# Substitutions in a Two-Helix Interface: A Minibinder and a SnoaL-like Domain

The target is a SnoaL-like domain-containing protein from Alphaproteobacteria.

Target sequence: MPLVAAGGAQAMAPPALDMFCTLFYRQKQVRAAFERYVAADYIQHSNGMAQGREAAIKVLEPMFARPEFLINPVSTINQGALSIVILDVRVGTGIRAAVMDIFRWQDGLIREHWDLKQELTADQAATYFDRLRP

Starting binder sequence: SSEKEREHAYAVLLAALSILSSAIKDKEIKKEFEKAMKALSKLIQDPNRKTYRKARKALKRVLKLMEKNPEKVSKSHRKTMALIIIMFERAGS

A model of the two together, with the target as the first chain:
């Protein structure tokens, strides 16, 4: 049952995901976003990352601070406690990738995370994200 | 959920399948991903009960094949596929 009377707001991602995407991806406020929206003991399934919120912050904060690292959330869905964010990622002039982040939410916090990356050729990148835009 | 919300969800899931498939090296599993992506694309283009059922079946065949071949895919990849299917079914309900 939607909590909002007007139509378009019901189709949007839940407020927590939208706020997290803004703070974390668009504003690159890694610590603020994780301290607000990620459980201290969240489970990370990304290969090679240490477990827990603080370990993730220590890896991601310097990575996001790099001026050549660009990450833009293109599209999201929520279904129950699960979210997918599709990201357009660019690193310098050479790397373009589509990344998906999958989050499991519980009690307003991210409790689990999975991600995968597909590096894109220039031809692939030209149209990859077109269907995903609202 | 509205028709536009379902179409949007299916487009996101199509991208998720593309990304997951790119992480898989096994040719038989990748071919099954291609079939599932084609079926989901058809559902997006011509949404009806038949195209929905075909997309659902194709997605489930991918997971079944991954489960039968655990040495060819990681546990995380299998879980990701299962999550995609859950989200697909919820979007279609």

Every structure and every binding outcome described here is computed, not measured.

1. The first design carries H8T + V12M + I19T, all in helix 1 of the binder. In the starting design, H8 hydrogen-bonds to target S75 and to the backbone of target T76. V12 contacts target I77, I84 and I86, while I19 spans target A98, V99, M100, L116, K117 and Q118. Predicted binding is strongly reduced, and the starting design remains the incumbent. The model gives no reliable placement for the three new side chains, so their contacts cannot be read. Threonine is smaller and more polar than isoleucine, which may weaken the nonpolar contact at position 19, but the three effects cannot be separated.

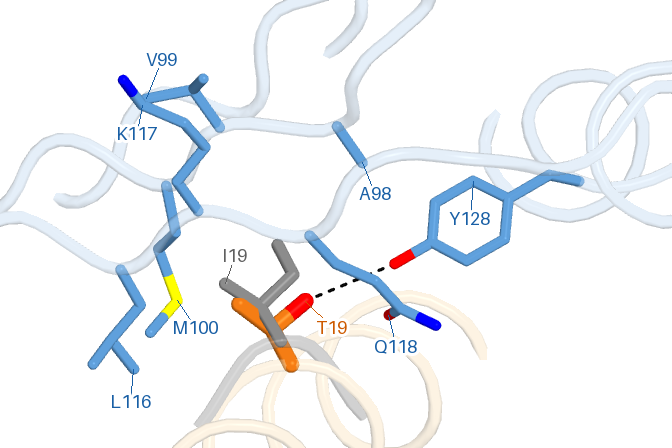
Close-up of I19T, with the old side chain in gray, the new one in orange and target residues including A98, M100, L116 and Y128 in blue. Here and below, any dashes link polar atoms that lie close in one sampled model; only those that persist from model to model count as bonds in the text.

2. Next come A15L + S18Q in helix 1 and S76G in helix 4. In the incumbent, A15 touches target I86 and L132, S18 hydrogen-bonds to target Q118, and S76 makes only slight contact with target H45 and W114. Predicted affinity is lower, so the incumbent stays. L15 now meets target I102 and W114, Q18 has no lasting partner, and G76 only grazes target S75 and I77. The whole binder shifts, and contacts from H8, V12 and L13 to target S75, I86 and I77 respectively are lost. The contacts do not show which substitution is responsible.

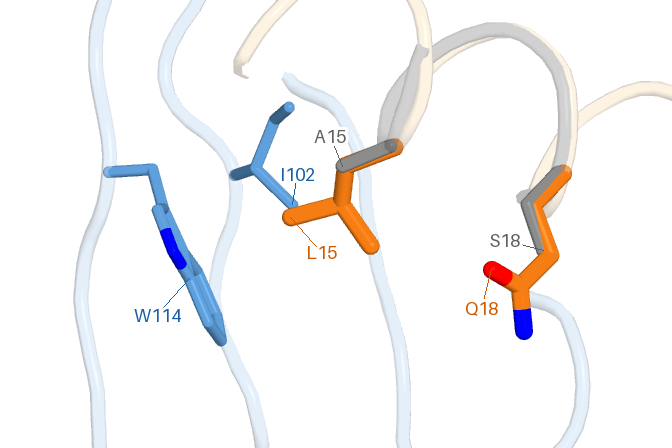
Close-up of A15L and S18Q near target I102 and W114, with the old binder laid onto the new pose.

3. This design combines V12I + A15G in helix 1 with S76K + T80I in helix 4. V12 contacts target I77, I84 and I86; A15 touches target I86 and L132; S76 and T80 have only light contacts, T80's being with target M100, I102, W114 and L116. Predicted binding is greatly improved, and this design becomes the incumbent. K76 forms a salt bridge with target D115 and hydrogen-bonds to the backbone of target H45 and D115. I80 contacts target I102, W114 and L116 firmly, I12 adds target S75 and T76, and the backbone of G15 hydrogen-bonds to target Y128. I19 also gains target Y128. Lysine's positive charge suits the negative D115, a likely contributor, though the four changes are not separated.

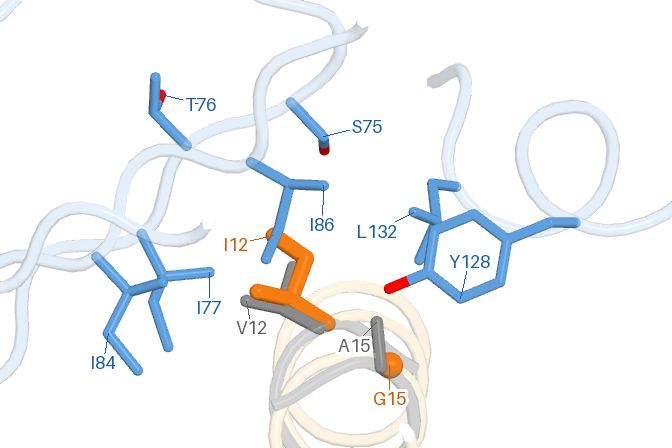
Close-up of V12I and A15G with target residues including I77, I84, I86 and Y128.

4. Two helix 1 substitutions follow, I12W + L20M. I12 lies against target S75, T76, I77, I84 and I86, and L20 against target L116. Predicted affinity is much lower, and the incumbent is kept. Neither new side chain is placed with confidence. Tryptophan is far larger than isoleucine and may not fit at position 12, but L20M could also contribute.

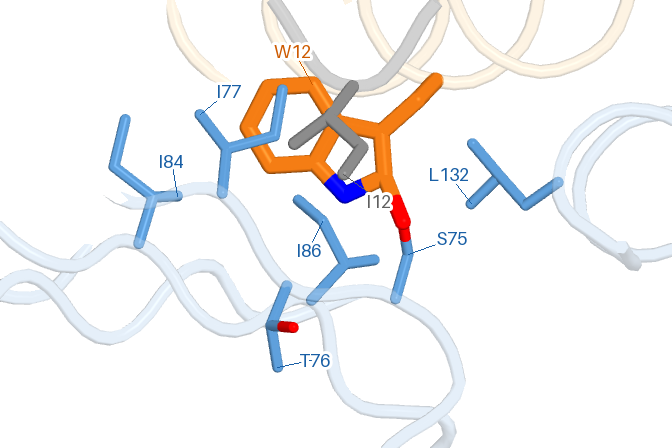
Close-up of I12W with target residues including S75, I77, I84 and I86.

5. S18L in helix 1 is paired with I80V in helix 4. S18 hydrogen-bonds to target Q118, and I80 contacts target I102, W114 and L116. The result is a large predicted loss of binding; the incumbent does not change. V80 keeps all three of its partners. L18 touches target Y128 instead of bonding to Q118, and I12 loses target I84 and I86. Leucine's nonpolar side chain cannot replace serine's hydrogen bond, which may be part of the cause.

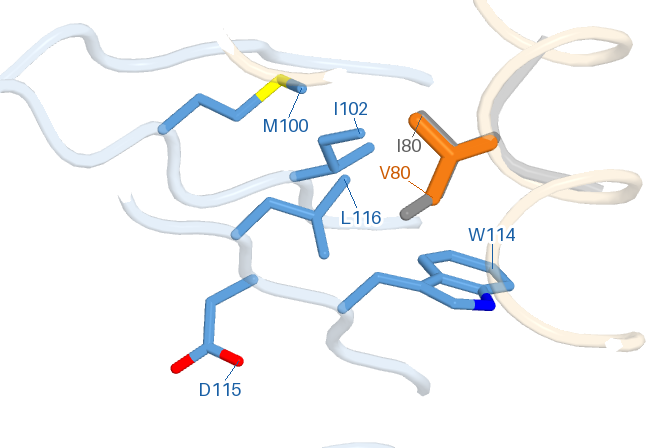
Close-up of I80V with target residues including I102, W114 and L116.

6. Here H8R + S22E alter two polar positions in helix 1. In the incumbent, H8 hydrogen-bonds to target S75 and touches target P134, while S22 contacts target Q118. Predicted binding is again strongly reduced, and the design is set aside. R8 hydrogen-bonds to the backbone of target T76, and E22 still contacts Q118. Elsewhere, I12 loses target I84 and I86, and S18 loses its hydrogen bond to Q118. These changes do not fully explain so large a drop.

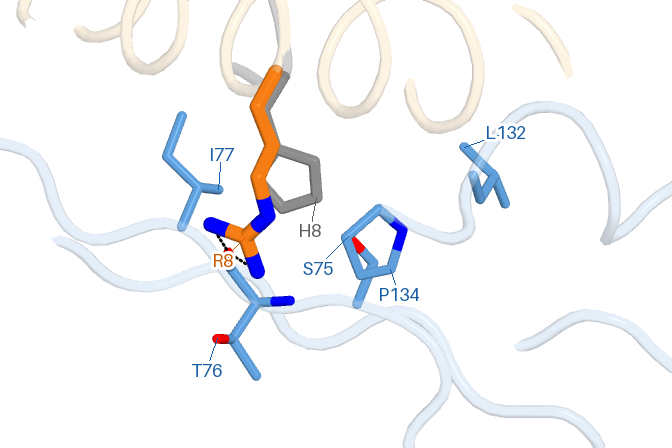
Close-up of H8R with target residues including S75, T76 and P134.

7. The incumbent next receives L14I + S18E in helix 1 and R90Q in helix 4. L14 has only slight contact with target R131, S18 hydrogen-bonds to target Q118, and R90 lies against target Q79. Predicted binding is improved, and this design is carried forward as the incumbent. E18 now contacts target Y128 and forms a salt bridge with target R131. I14 has no lasting contact, Q90 keeps Q79, and A91 gains contact with Q79, including a backbone hydrogen bond. I12 loses target I84 and I86. The opposite charges of E18 and R131 offer a plausible reason, although the three substitutions were made together.

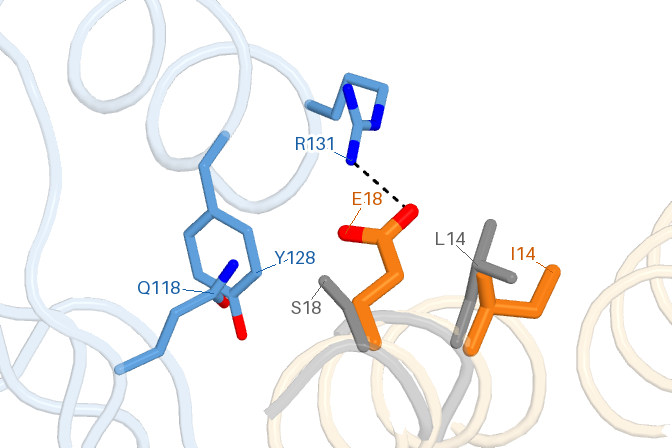
Close-up of S18E and L14I with target Q118, Y128 and R131.

8. H8W in helix 1 is joined by M87S in helix 4. H8 hydrogen-bonds to the backbone of target T76, and M87 covers target I77, Q79, L82, S83 and I84. Predicted affinity falls sharply, leaving the incumbent in place. W8 rests against target P134, while S87 makes only faint contact with target I77, N78 and Q79. The binder shifts, and A9, I12 and L20 lose contacts with target I77, T76 and L116 respectively. Serine is smaller and more polar than methionine, so it probably cannot maintain the broad contact at position 87; H8W may matter too.

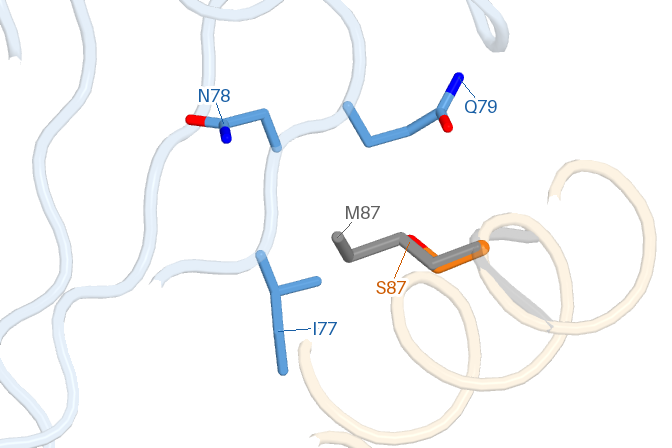
Close-up of M87S near target I77, N78 and Q79, with the old binder laid onto the new pose.

9. Four substitutions enter together: A16W + E18D in helix 1 and I80V + L83I in helix 4. A16 lightly touches target I84, M100 and Y128. E18 contacts target Y128 and pairs with target R131, I80 meets target I102, W114 and L116, and L83 meets target L82 and W114. Predicted binding is much poorer, and the incumbent survives. The model cannot settle the new side chains. Tryptophan's bulk in place of small A16 may be hard to accommodate, but no single substitution can be blamed.

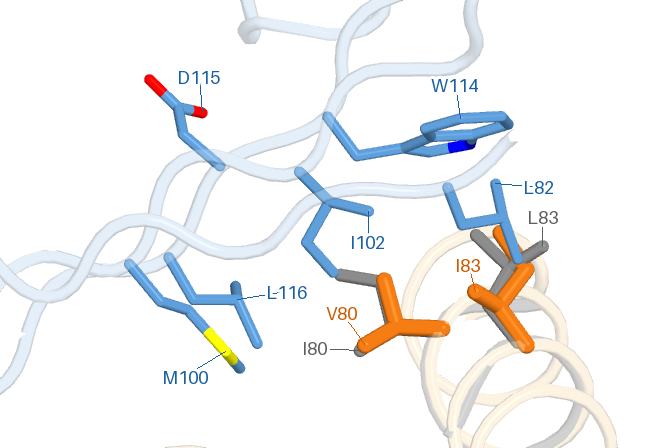
Close-up of I80V and L83I with target residues including L82, I102, W114 and L116, the variant laid onto the earlier design's pose.

10. Helix 4 alone changes in K76E + L83Q + Q90E. K76 has a salt bridge with target D115 and hydrogen bonds to the backbone of target H45 and D115. L83 contacts target L82 and W114, and Q90 contacts target Q79. Predicted affinity is much lower, so none of these substitutions is retained. E76 hydrogen-bonds to target W114, Q83 keeps L82 but loses W114, and E90 still touches Q79. The binder shifts; K79 loses W114, I86 loses L82, and A91 loses its backbone hydrogen bond to Q79. Glutamate shares D115's negative charge, so repulsion is a likely contributor.

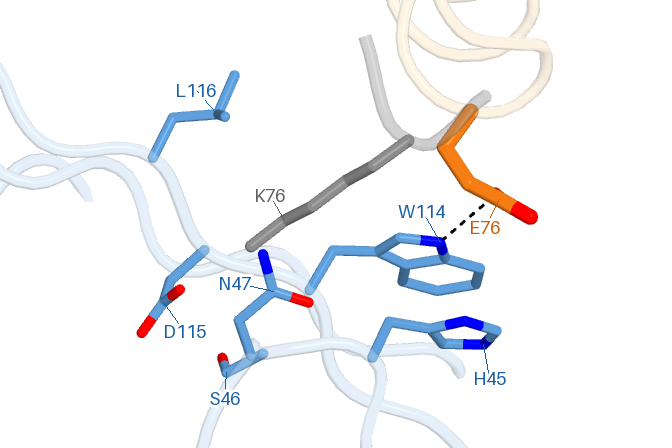
Close-up of K76E with target residues including H45, W114 and D115.

11. A9S + I19F in helix 1 are combined with I80L + M87F in helix 4. A9 touches target I77, and I19 contacts target A98, M100, L116, K117, Q118 and Y128. I80 lies against target I102, W114 and L116, and M87 against target I77, Q79, L82, S83 and I84. Predicted binding is severely reduced, and the incumbent is unchanged. No dependable placement emerges for the new residues. The bulky aromatic rings at positions 19 and 87 may fit poorly, but the four changes remain entangled.

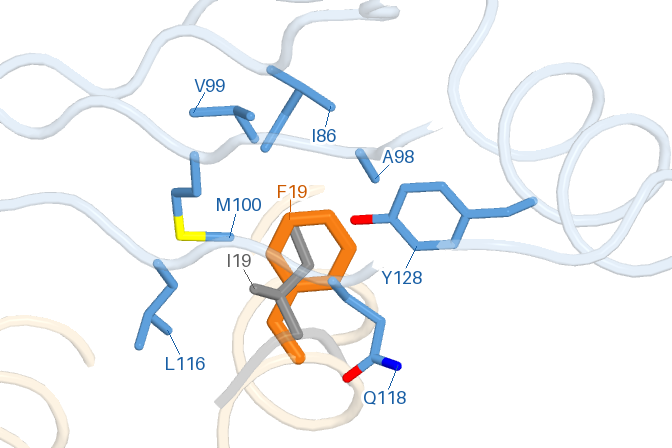
Close-up of I19F with target residues including A98, M100, L116 and Y128.

12. The next design has H8L + G15I + S22N, all in helix 1. H8 hydrogen-bonds to the backbone of target T76, G15 uses its own backbone to hydrogen-bond to target Y128, and S22 touches target Q118. Predicted binding is essentially unchanged, and the incumbent is retained. L8 has only slight contact with target S75 and L132, whereas I15 meets target I86, Y128, R131 and L132. N22 keeps Q118, I12 gains I86, and I19 loses Y128. New nonpolar contact from isoleucine may offset the lost polar contacts.

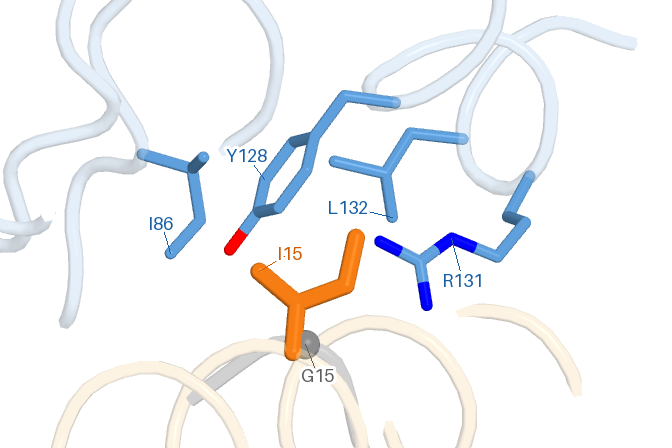
Close-up of G15I with target I86, Y128, R131 and L132.

13. I12V + I14L both lie in helix 1. I12 contacts target S75, T76 and I77, while I14 has no lasting partner on the target. Predicted affinity is higher, and this design becomes the incumbent. V12 contacts target I77 and I84, and L14 still has no lasting contact. H8 gains a hydrogen bond to target S75, and L13 gains target I77. In exchange, A9 and M87 lose I77, and I86 loses target L82. With gains and losses mixed, the contacts do not settle the cause.

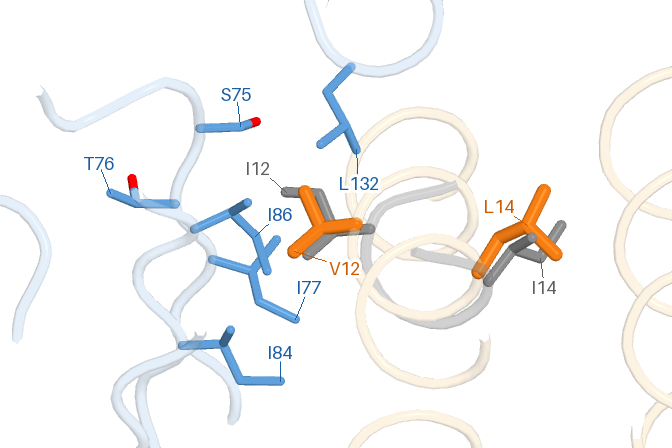
Close-up of I12V and I14L with target residues including S75, I77 and I84.

14. L13Y + L20Y in helix 1 accompany K76R + A91H in helix 4. L13 touches target I77 and L20 touches target L116. K76 pairs with target D115 and hydrogen-bonds to the backbone of target H45 and D115, and A91 makes a backbone hydrogen bond to target Q79. Predicted binding is reduced, and the incumbent holds. Y13 moves to target I84, Y20 keeps L116, and R76 retains K76's interactions while adding contact with H45. H91 contacts target I77 and Q79 and hydrogen-bonds to Q79. A9 gains I77 and M87 gains target S83, but I80 loses target I102. The contacts do not clearly explain the decline.

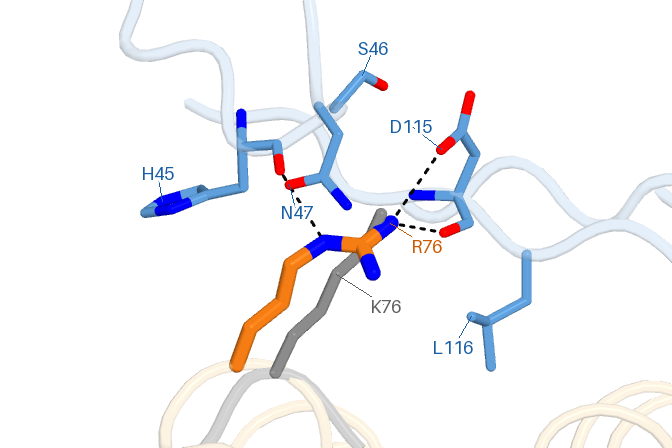
Close-up of K76R with target residues including H45, D115 and L116.

15. G15P + I19M change two more helix 1 positions. The backbone of G15 hydrogen-bonds to target Y128, and I19 reaches target A98, V99, M100, L116, K117, Q118 and Y128. Predicted affinity is far lower, and the incumbent is not replaced. P15 touches target I86 and L132, but M19 keeps only A98, V99 and M100. H8, V12 and E18 lose contacts with target S75, I84 and Y128 respectively, while M87 gains I77 and S83. The narrower reach at position 19 probably contributes, though G15P may do so as well.

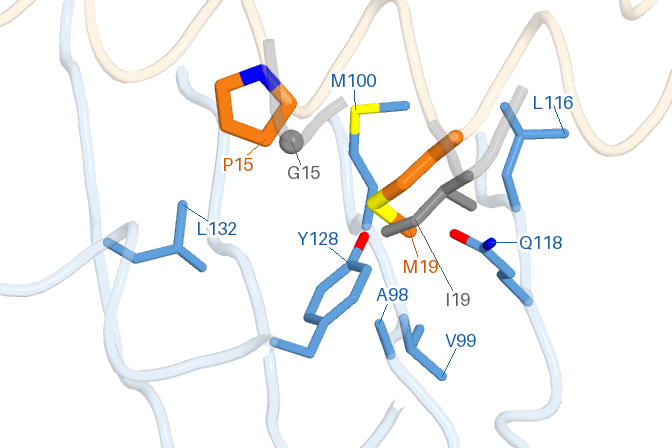
Close-up of I19M and G15P with target residues including A98, M100, L116 and Y128.

16. L13H + A16M in helix 1 are tested with K79R in helix 4. L13 contacts target I77, A16 lightly touches target I84, I86, M100 and Y128, and K79 lies against target W114. There is a large drop in predicted binding, and the incumbent stands. H13 only skims I77, M16 contacts I84 and M100, and R79 keeps W114. H8 loses its hydrogen bonds to target S75 and T76, and V12 loses I84. Histidine is more polar than leucine and may suit the nonpolar I77 less well.

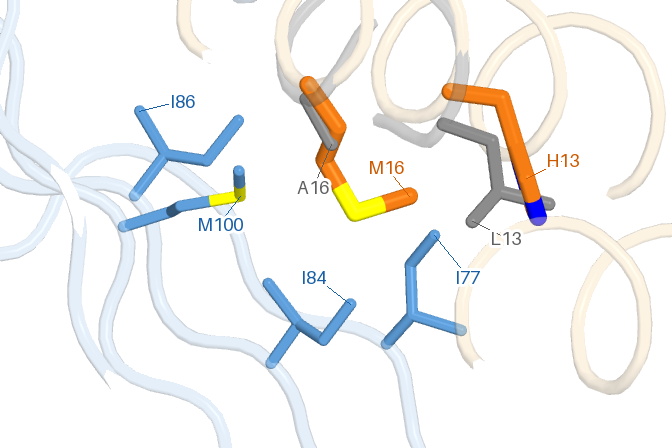
Close-up of A16M and L13H with target I77, I84, I86 and M100.

17. A9Q + L20D in helix 1 are joined by K79V in helix 4. A9 slightly touches target I77 and Q79, L20 contacts target L116, and K79 contacts target W114. Predicted binding is drastically reduced, so the incumbent remains. The binder adopts a different pose: Q9 meets L116, D20 meets I77, and V79 meets target R131 and L132. Placing a charged aspartate where leucine faced nonpolar L116 may help displace the original pose, but the other substitutions could share the effect.

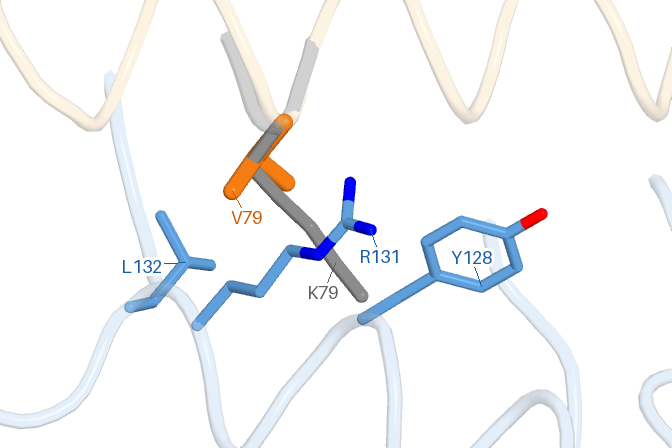
Close-up of K79V near target Y128, R131 and L132, with the old binder laid onto the new pose.

The best design overall is the thirteenth. It differs from the start by A15G + S18E + S76K + T80I + R90Q, and its predicted binding is far better.

Final binder sequence: SSEKEREHAYAVLLGALEILSSAIKDKEIKKEFEKAMKALSKLIQDPNRKTYRKARKALKRVLKLMEKNPEKVSKKHRKIMALIIIMFEQAGS

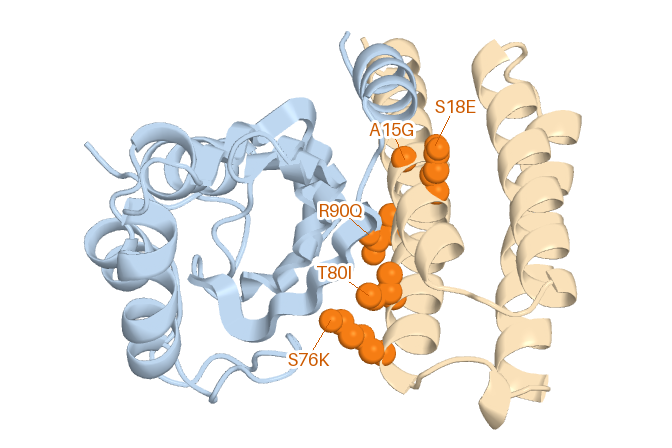
The whole final complex, with the target in pale blue, the binder in pale orange and the side chains that differ from the start as orange spheres.

**What this target wants from a binder**

The predictions favor a two-helix interface with a nonpolar core and charges placed at its edges. In helix 1, valine or isoleucine suits position 12, and isoleucine is preferred at 19; threonine, phenylalanine and methionine there all appear in much weaker designs. Leucine is favored at 13 and 20. In helix 4, isoleucine at 80, leucine at 83 and methionine at 87 serve the nonpolar surface around target L82, I84, I102, W114 and L116.

For charge, the predictions favor glutamate at 18, facing target R131, and lysine at 76, facing target D115. Arginine at 76 keeps the salt bridge but appears in a weaker combination, while glutamate there is best avoided. Histidine at 8 supplies useful hydrogen bonds, though leucine is tolerated in one combination. Position 15 accepts glycine or, in that same combination, isoleucine; proline is a poor prospect. Small alanine is the safer choice at 16. Because every design changes several residues at once, these are preferences to test separately, not proven rules.